Client: The target is a MaoC-like domain-containing protein from Bacillaceae, possibly one domain of it, and the binder is a nanobody. Residues are numbered straight along each chain, not by an antibody scheme.
Target sequence: MGSSIMKTEVTPVTLTKKMVEEFEAIIGPQHKLPPTFPMIFYRYIEIPWTSSTPPVLRKQYGTMTKELVVGETYRCQVVLEKERKKRDHTFYTQCLYVYDQNEEVCTNCVSVLVTNSPLQKKQ
Starting nanobody sequence: QVQLVESGGGLVQAGGSLRLSCAASGATISALPMTWFRQAPGKEREFVAAVSSSGSSTTYLPSVKGRFTISRDNAKNTVYLQMSSLKPEDTAVYYCGGSFFNSLDAVGLYLYWGQGTQVTVSS

This is the structural model for those sequences.
Amino acid sequence: MGSSIMKTEVTPVTLTKKMVEEFEAIIGPQHKLPPTFPMIFYRYIEIPWTSSTPPVLRKQYGTMTKELVVGETYRCQVVLEKERKKRDHTFYTQCLYVYDQNEEVCTNCVSVLVTNSPLQKKQ
Amino acid sequence: QVQLVESGGGLVQAGGSLRLSCAASGATISALPMTWFRQAPGKEREFVAAVSSSGSSTTYLPSVKGRFTISRDNAKNTVYLQMSSLKPEDTAVYYCGGSFFNSLDAVGLYLYWGQGTQVTVSS
């Protein structure tokens, strides 16, 4: 894609009961999975970029257009969309996309990250 | 409900020391890398230190390396920041947060932030 900086490989991730349990072990039991639940998918995606110090989250938001279903396999990709340099800091827009088997977006989670050092591809 | 409560801040003279604590409730942080970051008035958020889920690996902002030590006590669900040789430029509100990533050098999603604890270093 001409506007993106870097992308992960598309990673198939099956949503399991164990993943829900891991999420609930962190944030407590839930009546309904919150819009932030798909962020757990980051644990299953290899991110091929890094910086000398970890970025700090400035802003996070997202949409869930289809409910995620335990037992279903989703196609997941993290995309580093934008970079904006400002004095001693660099801002990144990093998106997690979760697609169903029909390649329709179920979830798009956007993270705005700030860092003192630029993100670079791992070697 | 998940809460992270930072404490231990205060007013201290340059060259002094403080120990910050971050106690988590409603969430179990032992599975997550944990991070301290800070924000001074009128400045962007800045990464300070991170520690792996086991406590075995740490990463520091270069300007604090050798002066600050991050640690954790997973049995108490708590993260610490020992600060020494404090300088006026360390003045900020300090926050802790967690990440769903597997590694300290991965860019990440943060779980939650508390209200922060004010550190003021007078010259």
How does the starting design sit on the target?

Consultant: Mostly through CDR3, in the model. F100 lies among the target's F23, I26, I40 and R43, F101 meets its Y42 and I47, V107 its W49 and P55, and L109 its M39 and Y42. Y110 covers V56 and L57 and hydrogen-bonds to the backbone of P55. CDR1 adds L32 against I26, and in the framework E44 forms a salt bridge with R58. All of this is computed: a structure prediction model's view of the interface, not a laboratory assay, decides whether a variant counts as better or worse.

Client: Take L32M+L104I+L109E on that parent sequence. What do those residues do?

Consultant: L32 in CDR1 rests on the target's I26. In CDR3, L104 only grazes P54, while L109 covers M39 and Y42. Predicted binding is much weaker, so the parent sequence stays. The model gives no reliable placement for the new side chains. A likely contributor is L109E, which brings a negative charge to a largely nonpolar contact.

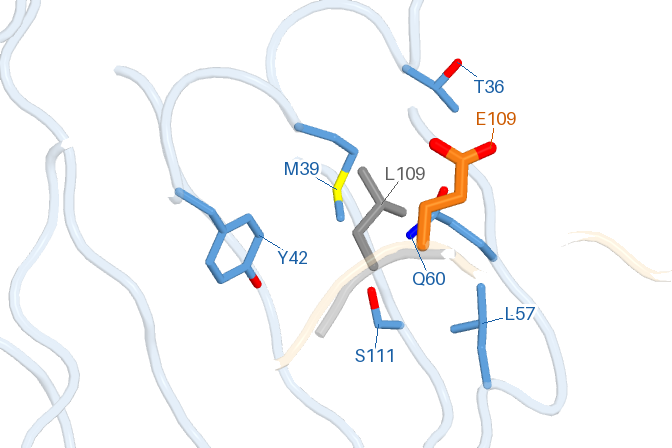
Close-up of L109E near target residues T36, M39, Y42, L57, Q60 and S111, with the old side chain gray, the new one orange and the target's residues blue. Each close-up shows one of several predicted models, with close polar atoms joined by dashes; the text follows the consensus of the predictions, so the two can differ.

Client: And F100K+L104S+D105E, all in CDR3?

Consultant: F100 sits among the target's F23, I26, I40 and R43, L104 brushes P54, and the backbone of D105 hydrogen-bonds to T50. This variant ranks far worse, and its pose is too uncertain to read. Lysine probably suits the F100 site badly: it swaps an aromatic ring for a positive charge, close to the target's own R43.

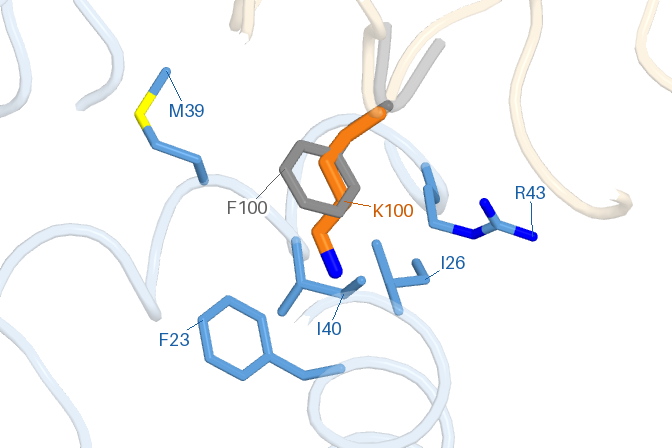
Close-up of F100K, laid onto the parent sequence's pose, near target residues F23, I26, M39, I40 and R43.

Client: What about F101A+L104T+L109N?

Consultant: F101 packs against the target's Y42 and I47, L109 against M39 and Y42, and L104 touches P54 lightly. The calculation strongly disfavors the change. A101 has no steady contact, whereas N109 still reaches M39 and Y42 and T104 still grazes P54. Hydrogen bonds from D105 to T50 and from Y110 to P55 also vanish. Alanine is perhaps too small to replace the phenylalanine contact, though three mutations share the blame.

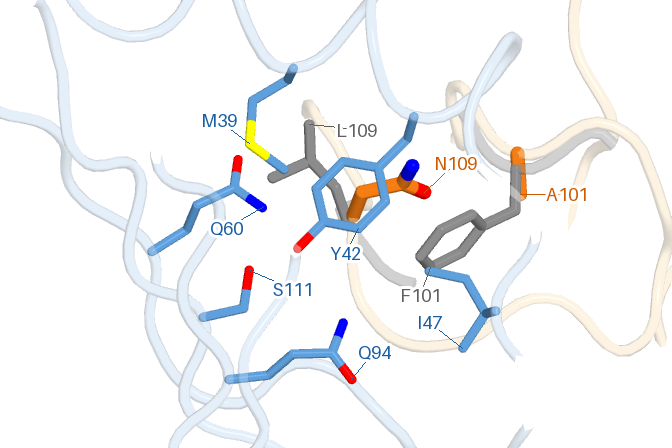
Close-up of L109N and F101A near target residues M39, Y42, I47, Q60, Q94 and S111.

Client: Next, A50K+F101L+V107Q.

Consultant: A50 in CDR2 has no steady contact. F101 meets the target's Y42 and I47, and V107 meets W49 and P55. The result is a much poorer predicted binder, without a trustworthy pose. One plausible cause is V107Q, since glutamine is more polar than the valine that faced tryptophan and proline.

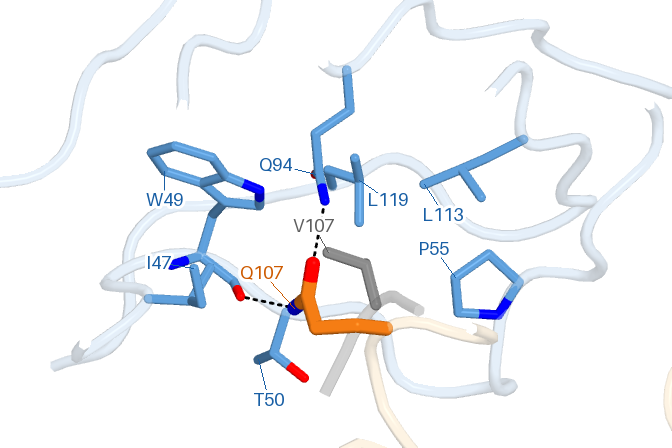
Close-up of V107Q near target residues I47, W49, T50, P55, Q94, L113 and L119.

Client: Then S53R+N102R+V107L+L109V?

Consultant: S53 in CDR2 touches nothing steadily, and N102 just reaches the target's R43. V107 packs on W49 and P55, and L109 on M39 and Y42. Here predicted binding is stronger, and the variant becomes the parent sequence. V109 keeps both of its neighbors, L107 moves to P54, and R102 brushes R43 and Y44. A31 gains a backbone hydrogen bond to R43. R53 lies near R43 despite the like charge, so the contacts don't fully explain the gain, and no single mutation can claim it.

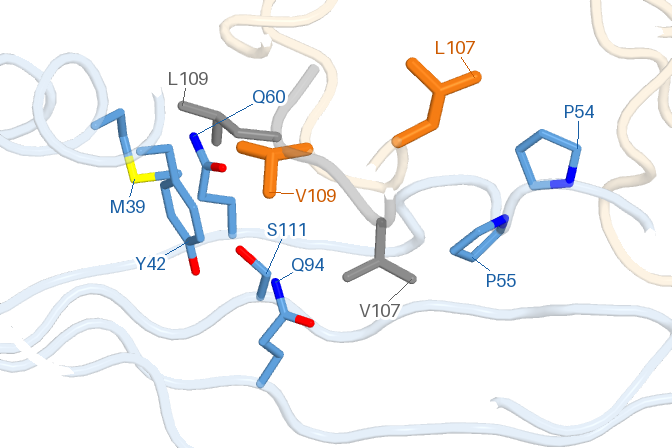
Close-up of L109V and V107L near target residues M39, Y42, P54, P55, Q60, Q94 and S111.

Client: On the new parent sequence, how does P33T+A106G+L111N do?

Consultant: P33 in CDR1 makes no steady contact, A106 grazes the target's I47, and L111 packs on I27. The variant ranks worse, so it is not carried forward. N111 leaves I27 and only skims L57 and Q60, while G106 grazes P54 and P55. Polar asparagine is probably a weaker partner for isoleucine than leucine was.

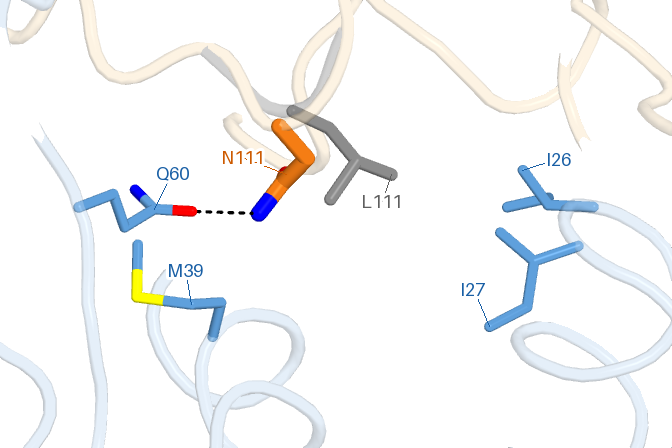
Close-up of L111N near target residues I26, I27, M39 and Q60.

Client: And S103P+D105N+V109L?

Consultant: S103 has no steady contact. D105 pairs with the target's K122 through a salt bridge and with T50 through a backbone hydrogen bond, and V109 packs on M39 and Y42. Predicted binding drops sharply. N105 loses its contacts, and L109 merely touches Q60. Asparagine carries no charge to pair with K122, which may be part of the loss.

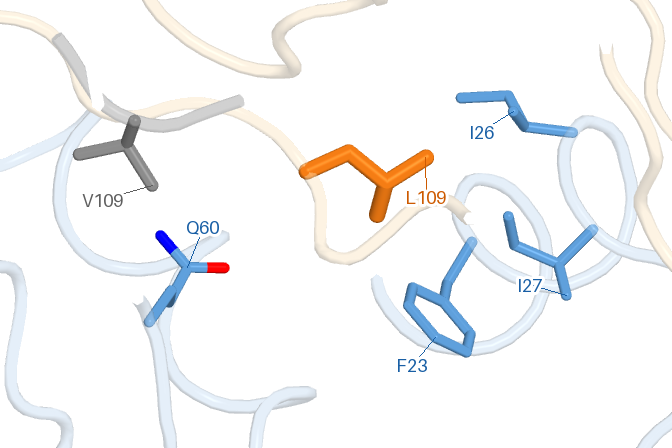
Close-up of V109L, with the parent binder laid onto the variant's pose, near target residues F23, I26, I27 and Q60.

Client: What of R102K+L107E+G108R+V109L?

Consultant: R102 lightly touches the target's R43 and Y44, L107 packs on P54, G108 grazes P55, L57 and L113, and V109 covers M39 and Y42. It is disfavored by a wide margin, and no contacts can be read with confidence. L107E and G108R both put charge beside mostly nonpolar residues, a likely penalty. The parent sequence is unchanged.

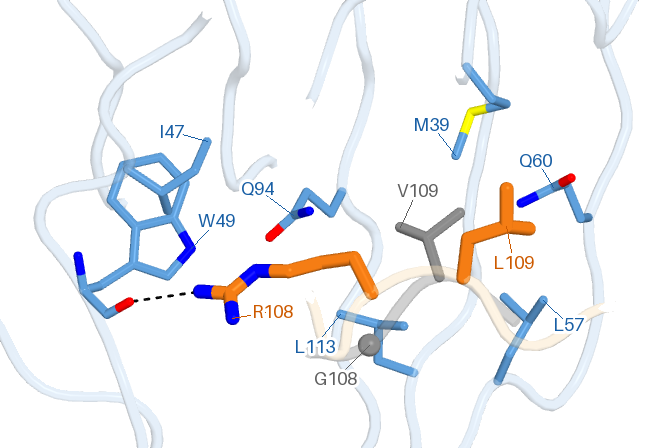
Close-up of G108R and V109L near target residues M39, I47, W49, L57, Q60, Q94 and L113.

Client: Consider L32S+Y110K+L111M+Y112R.

Consultant: L32 packs on the target's I26, and both L111 and Y112 on I27. Y110 covers V56 and L57 and hydrogen-bonds to the backbone of P55. As a predicted binder this is far poorer, and its pose is unreliable. Replacing two aromatic tyrosines with positive charges beside nonpolar residues probably hurts.

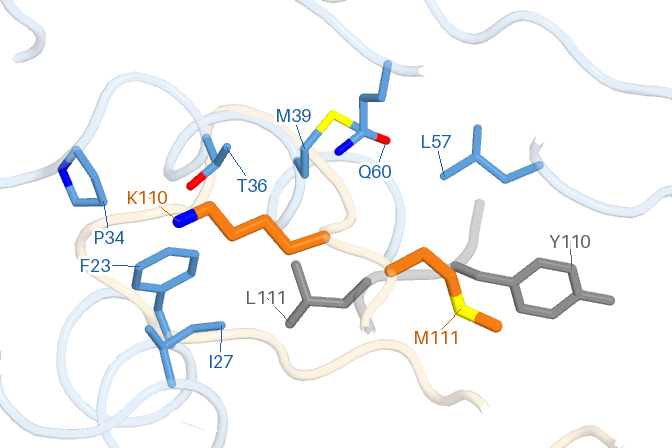
Close-up of Y110K and L111M, laid onto the parent sequence's pose, near target residues F23, I27, P34, T36, M39, L57 and Q60.

Client: Now S54D+F101L+L111N.

Consultant: S54 in CDR2 has no steady contact, F101 packs on the target's Y42 and I47, and L111 on I27. Predicted binding is weaker, and the parent sequence holds. L101 keeps Y42 but loses I47, N111 shifts to L57, and D54 still touches nothing steadily. Leucine, lacking phenylalanine's ring, may simply cover less here.

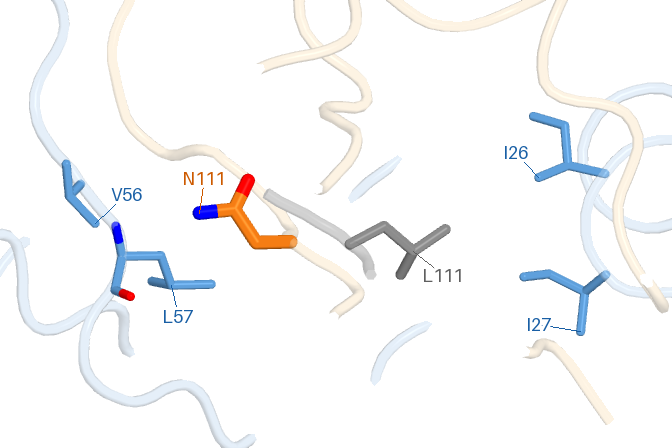
Close-up of L111N near target residues I26, I27, V56 and L57.

Client: And V109L+Y110H+Y112K?

Consultant: V109 packs on the target's M39 and Y42, and Y112 on I27. Y110 covers V56 and L57 and bonds to the backbone of P55. The calculation disfavors this variant too. L109 keeps only M39, H110 only L57, and K112 has no steady contact. A charged lysine is likely a poor substitute for tyrosine against isoleucine.

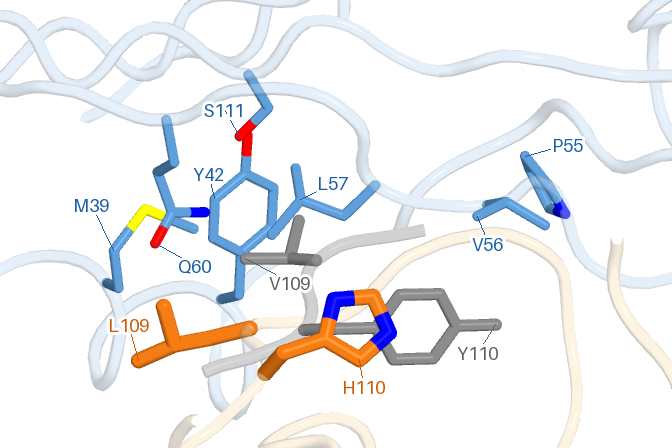
Close-up of Y110H and V109L near target residues M39, Y42, P55, V56, L57, Q60 and S111.

Client: How about L107F+V109W+Y110F+L111V?

Consultant: L107 rests on the target's P54, V109 on M39 and Y42, and L111 on I27, with Y110 on V56, L57 and P55 as before. This ranks far worse. F107 moves to I47 and V111 stays on I27, but W109 barely meets L57 and F110 only skims L57 and Q60. Tryptophan may be too large for the valine site, and phenylalanine cannot replace tyrosine's side-chain hydrogen bond.

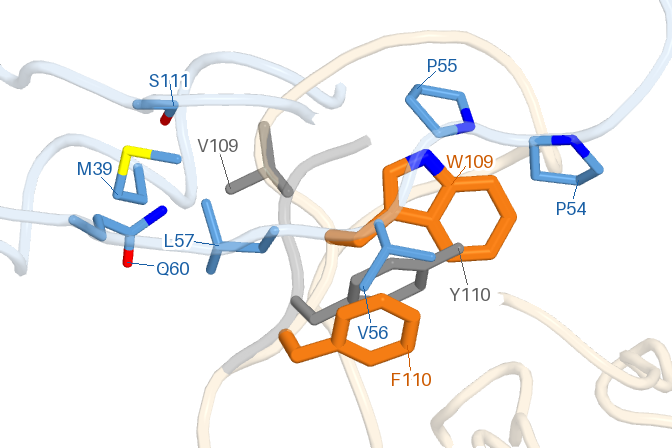
Close-up of Y110F and V109W near target residues M39, P54, P55, V56, L57, Q60 and S111.

Client: Try F101S+A106G+L111N on the same parent sequence.

Consultant: F101 packs on the target's Y42 and I47, A106 grazes I47, and L111 packs on I27. The variant is a better predicted binder and takes over as the parent sequence. S101 hardly meets Y42, but N111 now packs on L57 and Q60, with a backbone hydrogen bond to Q60. L107 gains I47 and L119, plus a backbone hydrogen bond to Q94. Perhaps the smaller S101 lets the loop resettle. A106G+L111N ranked worse alongside P33T, so those two mutations do not guarantee a gain.

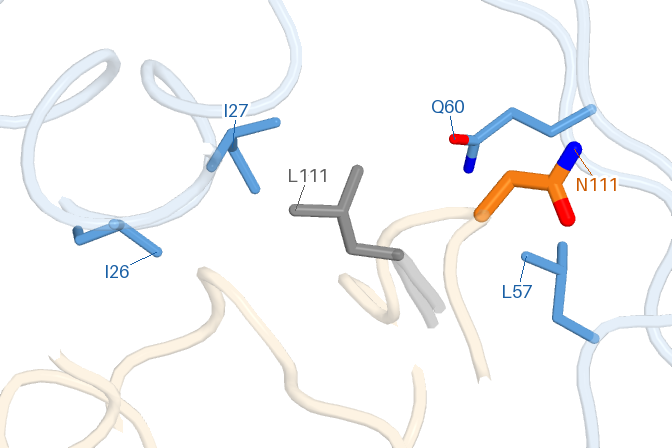
Close-up of L111N near target residues I26, I27, L57 and Q60.

Client: From there, L32S+L107F+Y110H?

Consultant: L32 packs on the target's I26, and L107 on I47, W49, P55 and L119. Y110 now sits among F23, I27, T36 and M39, with a hydrogen bond to T36. Predicted binding is much weaker, and the model is unsure of the pose. L32S trades a nonpolar side chain for a small polar one, which may contribute, but the mutations cannot be separated.

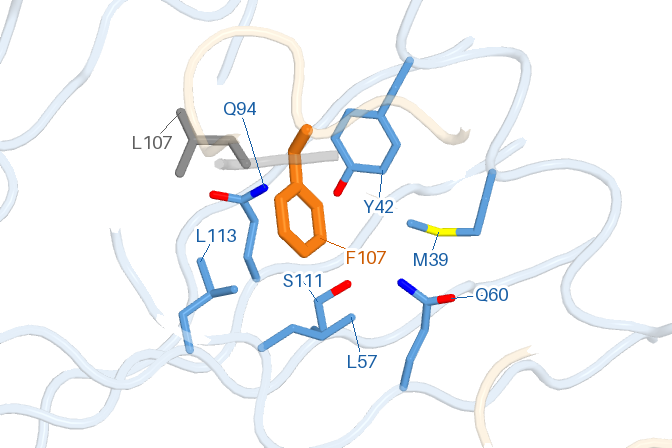
Close-up of L107F near target residues M39, Y42, L57, Q60, Q94, S111 and L113.

Client: And T59Y+D105L+L107V?

Consultant: T59 in CDR2 packs on the target's P54, D105 lightly touches T50, P54 and P55, and L107 fills the I47, W49, P55 and L119 site. This one falls far behind the parent sequence, even though Y59 adds T53 and L105 packs on P54. V107 loses L119, perhaps because valine is smaller. Elsewhere, V109 loses its backbone hydrogen bond to Q60. These contacts only partly account for so large a drop.

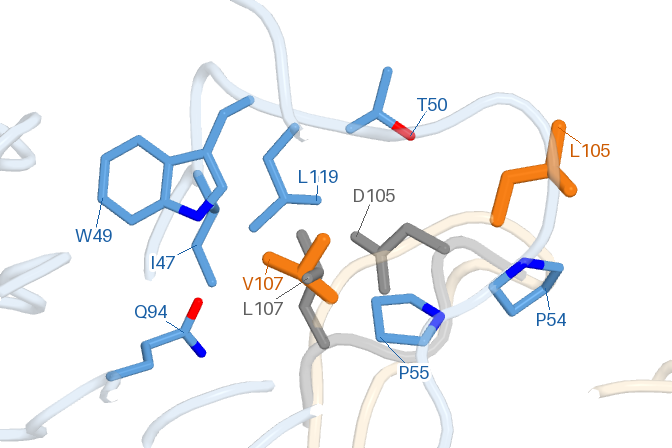
Close-up of L107V and D105L near target residues I47, W49, T50, P54, P55, Q94 and L119.

Client: What about G26N+D105V+G108Y+Y112I?

Consultant: G26 in CDR1 makes no steady contact. D105 grazes the target's T50, P54 and P55, G108 grazes M39 and Y42, and Y112 packs on I27. The variant ranks far worse, with no dependable pose. Tyrosine at 108 adds much bulk where glycine had no side chain, a possible source of crowding.

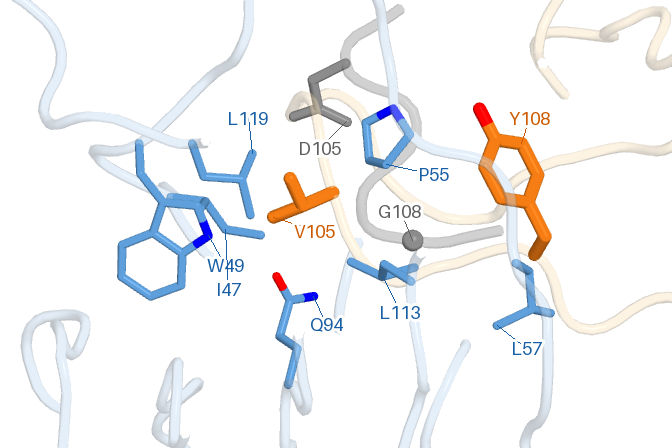
Close-up of G108Y and D105V, laid onto the parent sequence's pose, near target residues I47, W49, P55, L57, Q94, L113 and L119.

Client: Then A27S+V109I+Y112V?

Consultant: A27 in CDR1 packs on the target's I26, V109 on L57 with a backbone hydrogen bond to Q60, and Y112 on I27. It is strongly disfavored by the calculation. I109 keeps its contacts and adds M39, but S27 only brushes A25, and V112 only brushes I26 and I27. Valine is smaller than tyrosine and has no ring, which may explain the thinner contact.

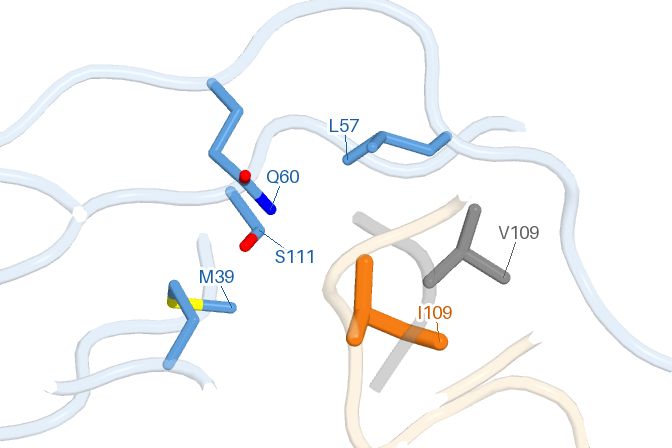
Close-up of V109I near target residues M39, L57, Q60 and S111.

Client: And T28W+A31L+G108V+Y110F?

Consultant: T28 pairs backbone to backbone with the target's A25. A31 packs on I26 and hydrogen-bonds to R43 through its backbone. G108 grazes M39 and Y42, and Y110 holds F23, I27, T36 and M39. Predicted binding is weaker, so the parent sequence remains. W28 packs on A25 and I26, and L31 keeps its contacts, but F110 retains only I26 and L107 loses I47, W49 and P55. Losing tyrosine's polar group, and with it the bond to T36, may matter.

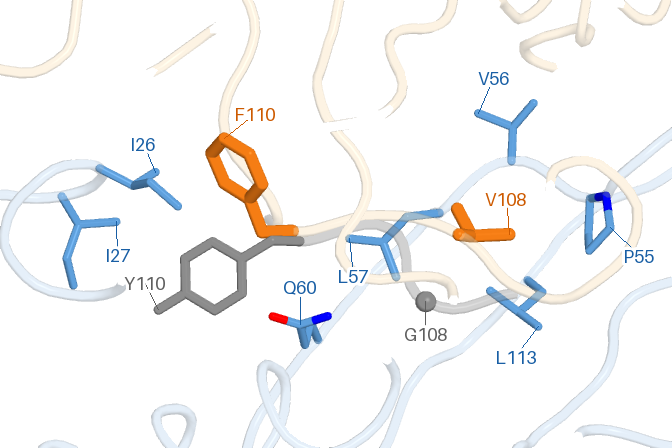
Close-up of Y110F and G108V near target residues I26, I27, P55, V56, L57, Q60 and L113.

Client: Which sequence stands as the overall best?

Consultant: The one from F101S+A106G+L111N, which also carries S53R+N102R+V107L+L109V. It ranks far better than the starting design, and its modelled interface is confident.
Final nanobody sequence: QVQLVESGGGLVQAGGSLRLSCAASGATISALPMTWFRQAPGKEREFVAAVSRSGSSTTYLPSVKGRFTISRDNAKNTVYLQMSSLKPEDTAVYYCGGSFSRSLDGLGVYNYWGQGTQVTVSS

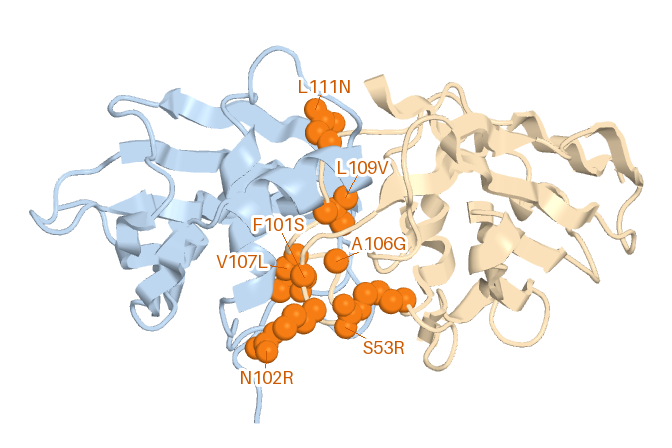
The whole final complex, with the target pale blue, the binder pale orange and the side chains that differ from the start shown as orange spheres.

Client: So what does this target want from a binder?

Consultant: The predictions favor a nonpolar CDR3 with a few well-placed polar groups. F100 belongs among the target's F23, I26, I27, M39 and I40, and the one variant with lysine there ranks far worse. Leucine suits 107, facing I47, W49, P55 and L119; glutamine, glutamate, phenylalanine and a return to valine all appear only in rejected variants. Valine is the choice to keep at 109, beside L57, since asparagine, glutamate, tryptophan, isoleucine and a return to leucine fare no better.

Tyrosine is worth keeping at 110, where it meets both nonpolar residues and T36, and at 112, against I27. No variant that replaces either one is carried forward. In CDR1, L32 on I26 deserves the same caution.

Polar residues depend on their setting. N111 works beside L57 and Q60 in the final design, yet falls short in two other combinations. S101 is accepted where alanine and leucine are not, but only together with other mutations. Charge seems best kept to places such as E44, opposite R58, and R102, which hydrogen-bonds to the backbone of R43. The predictions advise against adding it at 100, 107, 108, 109, 110 or 112. Nearly all these mutations were modelled in groups, so each lesson is a lean rather than a proof, and whether the final design truly binds remains unknown.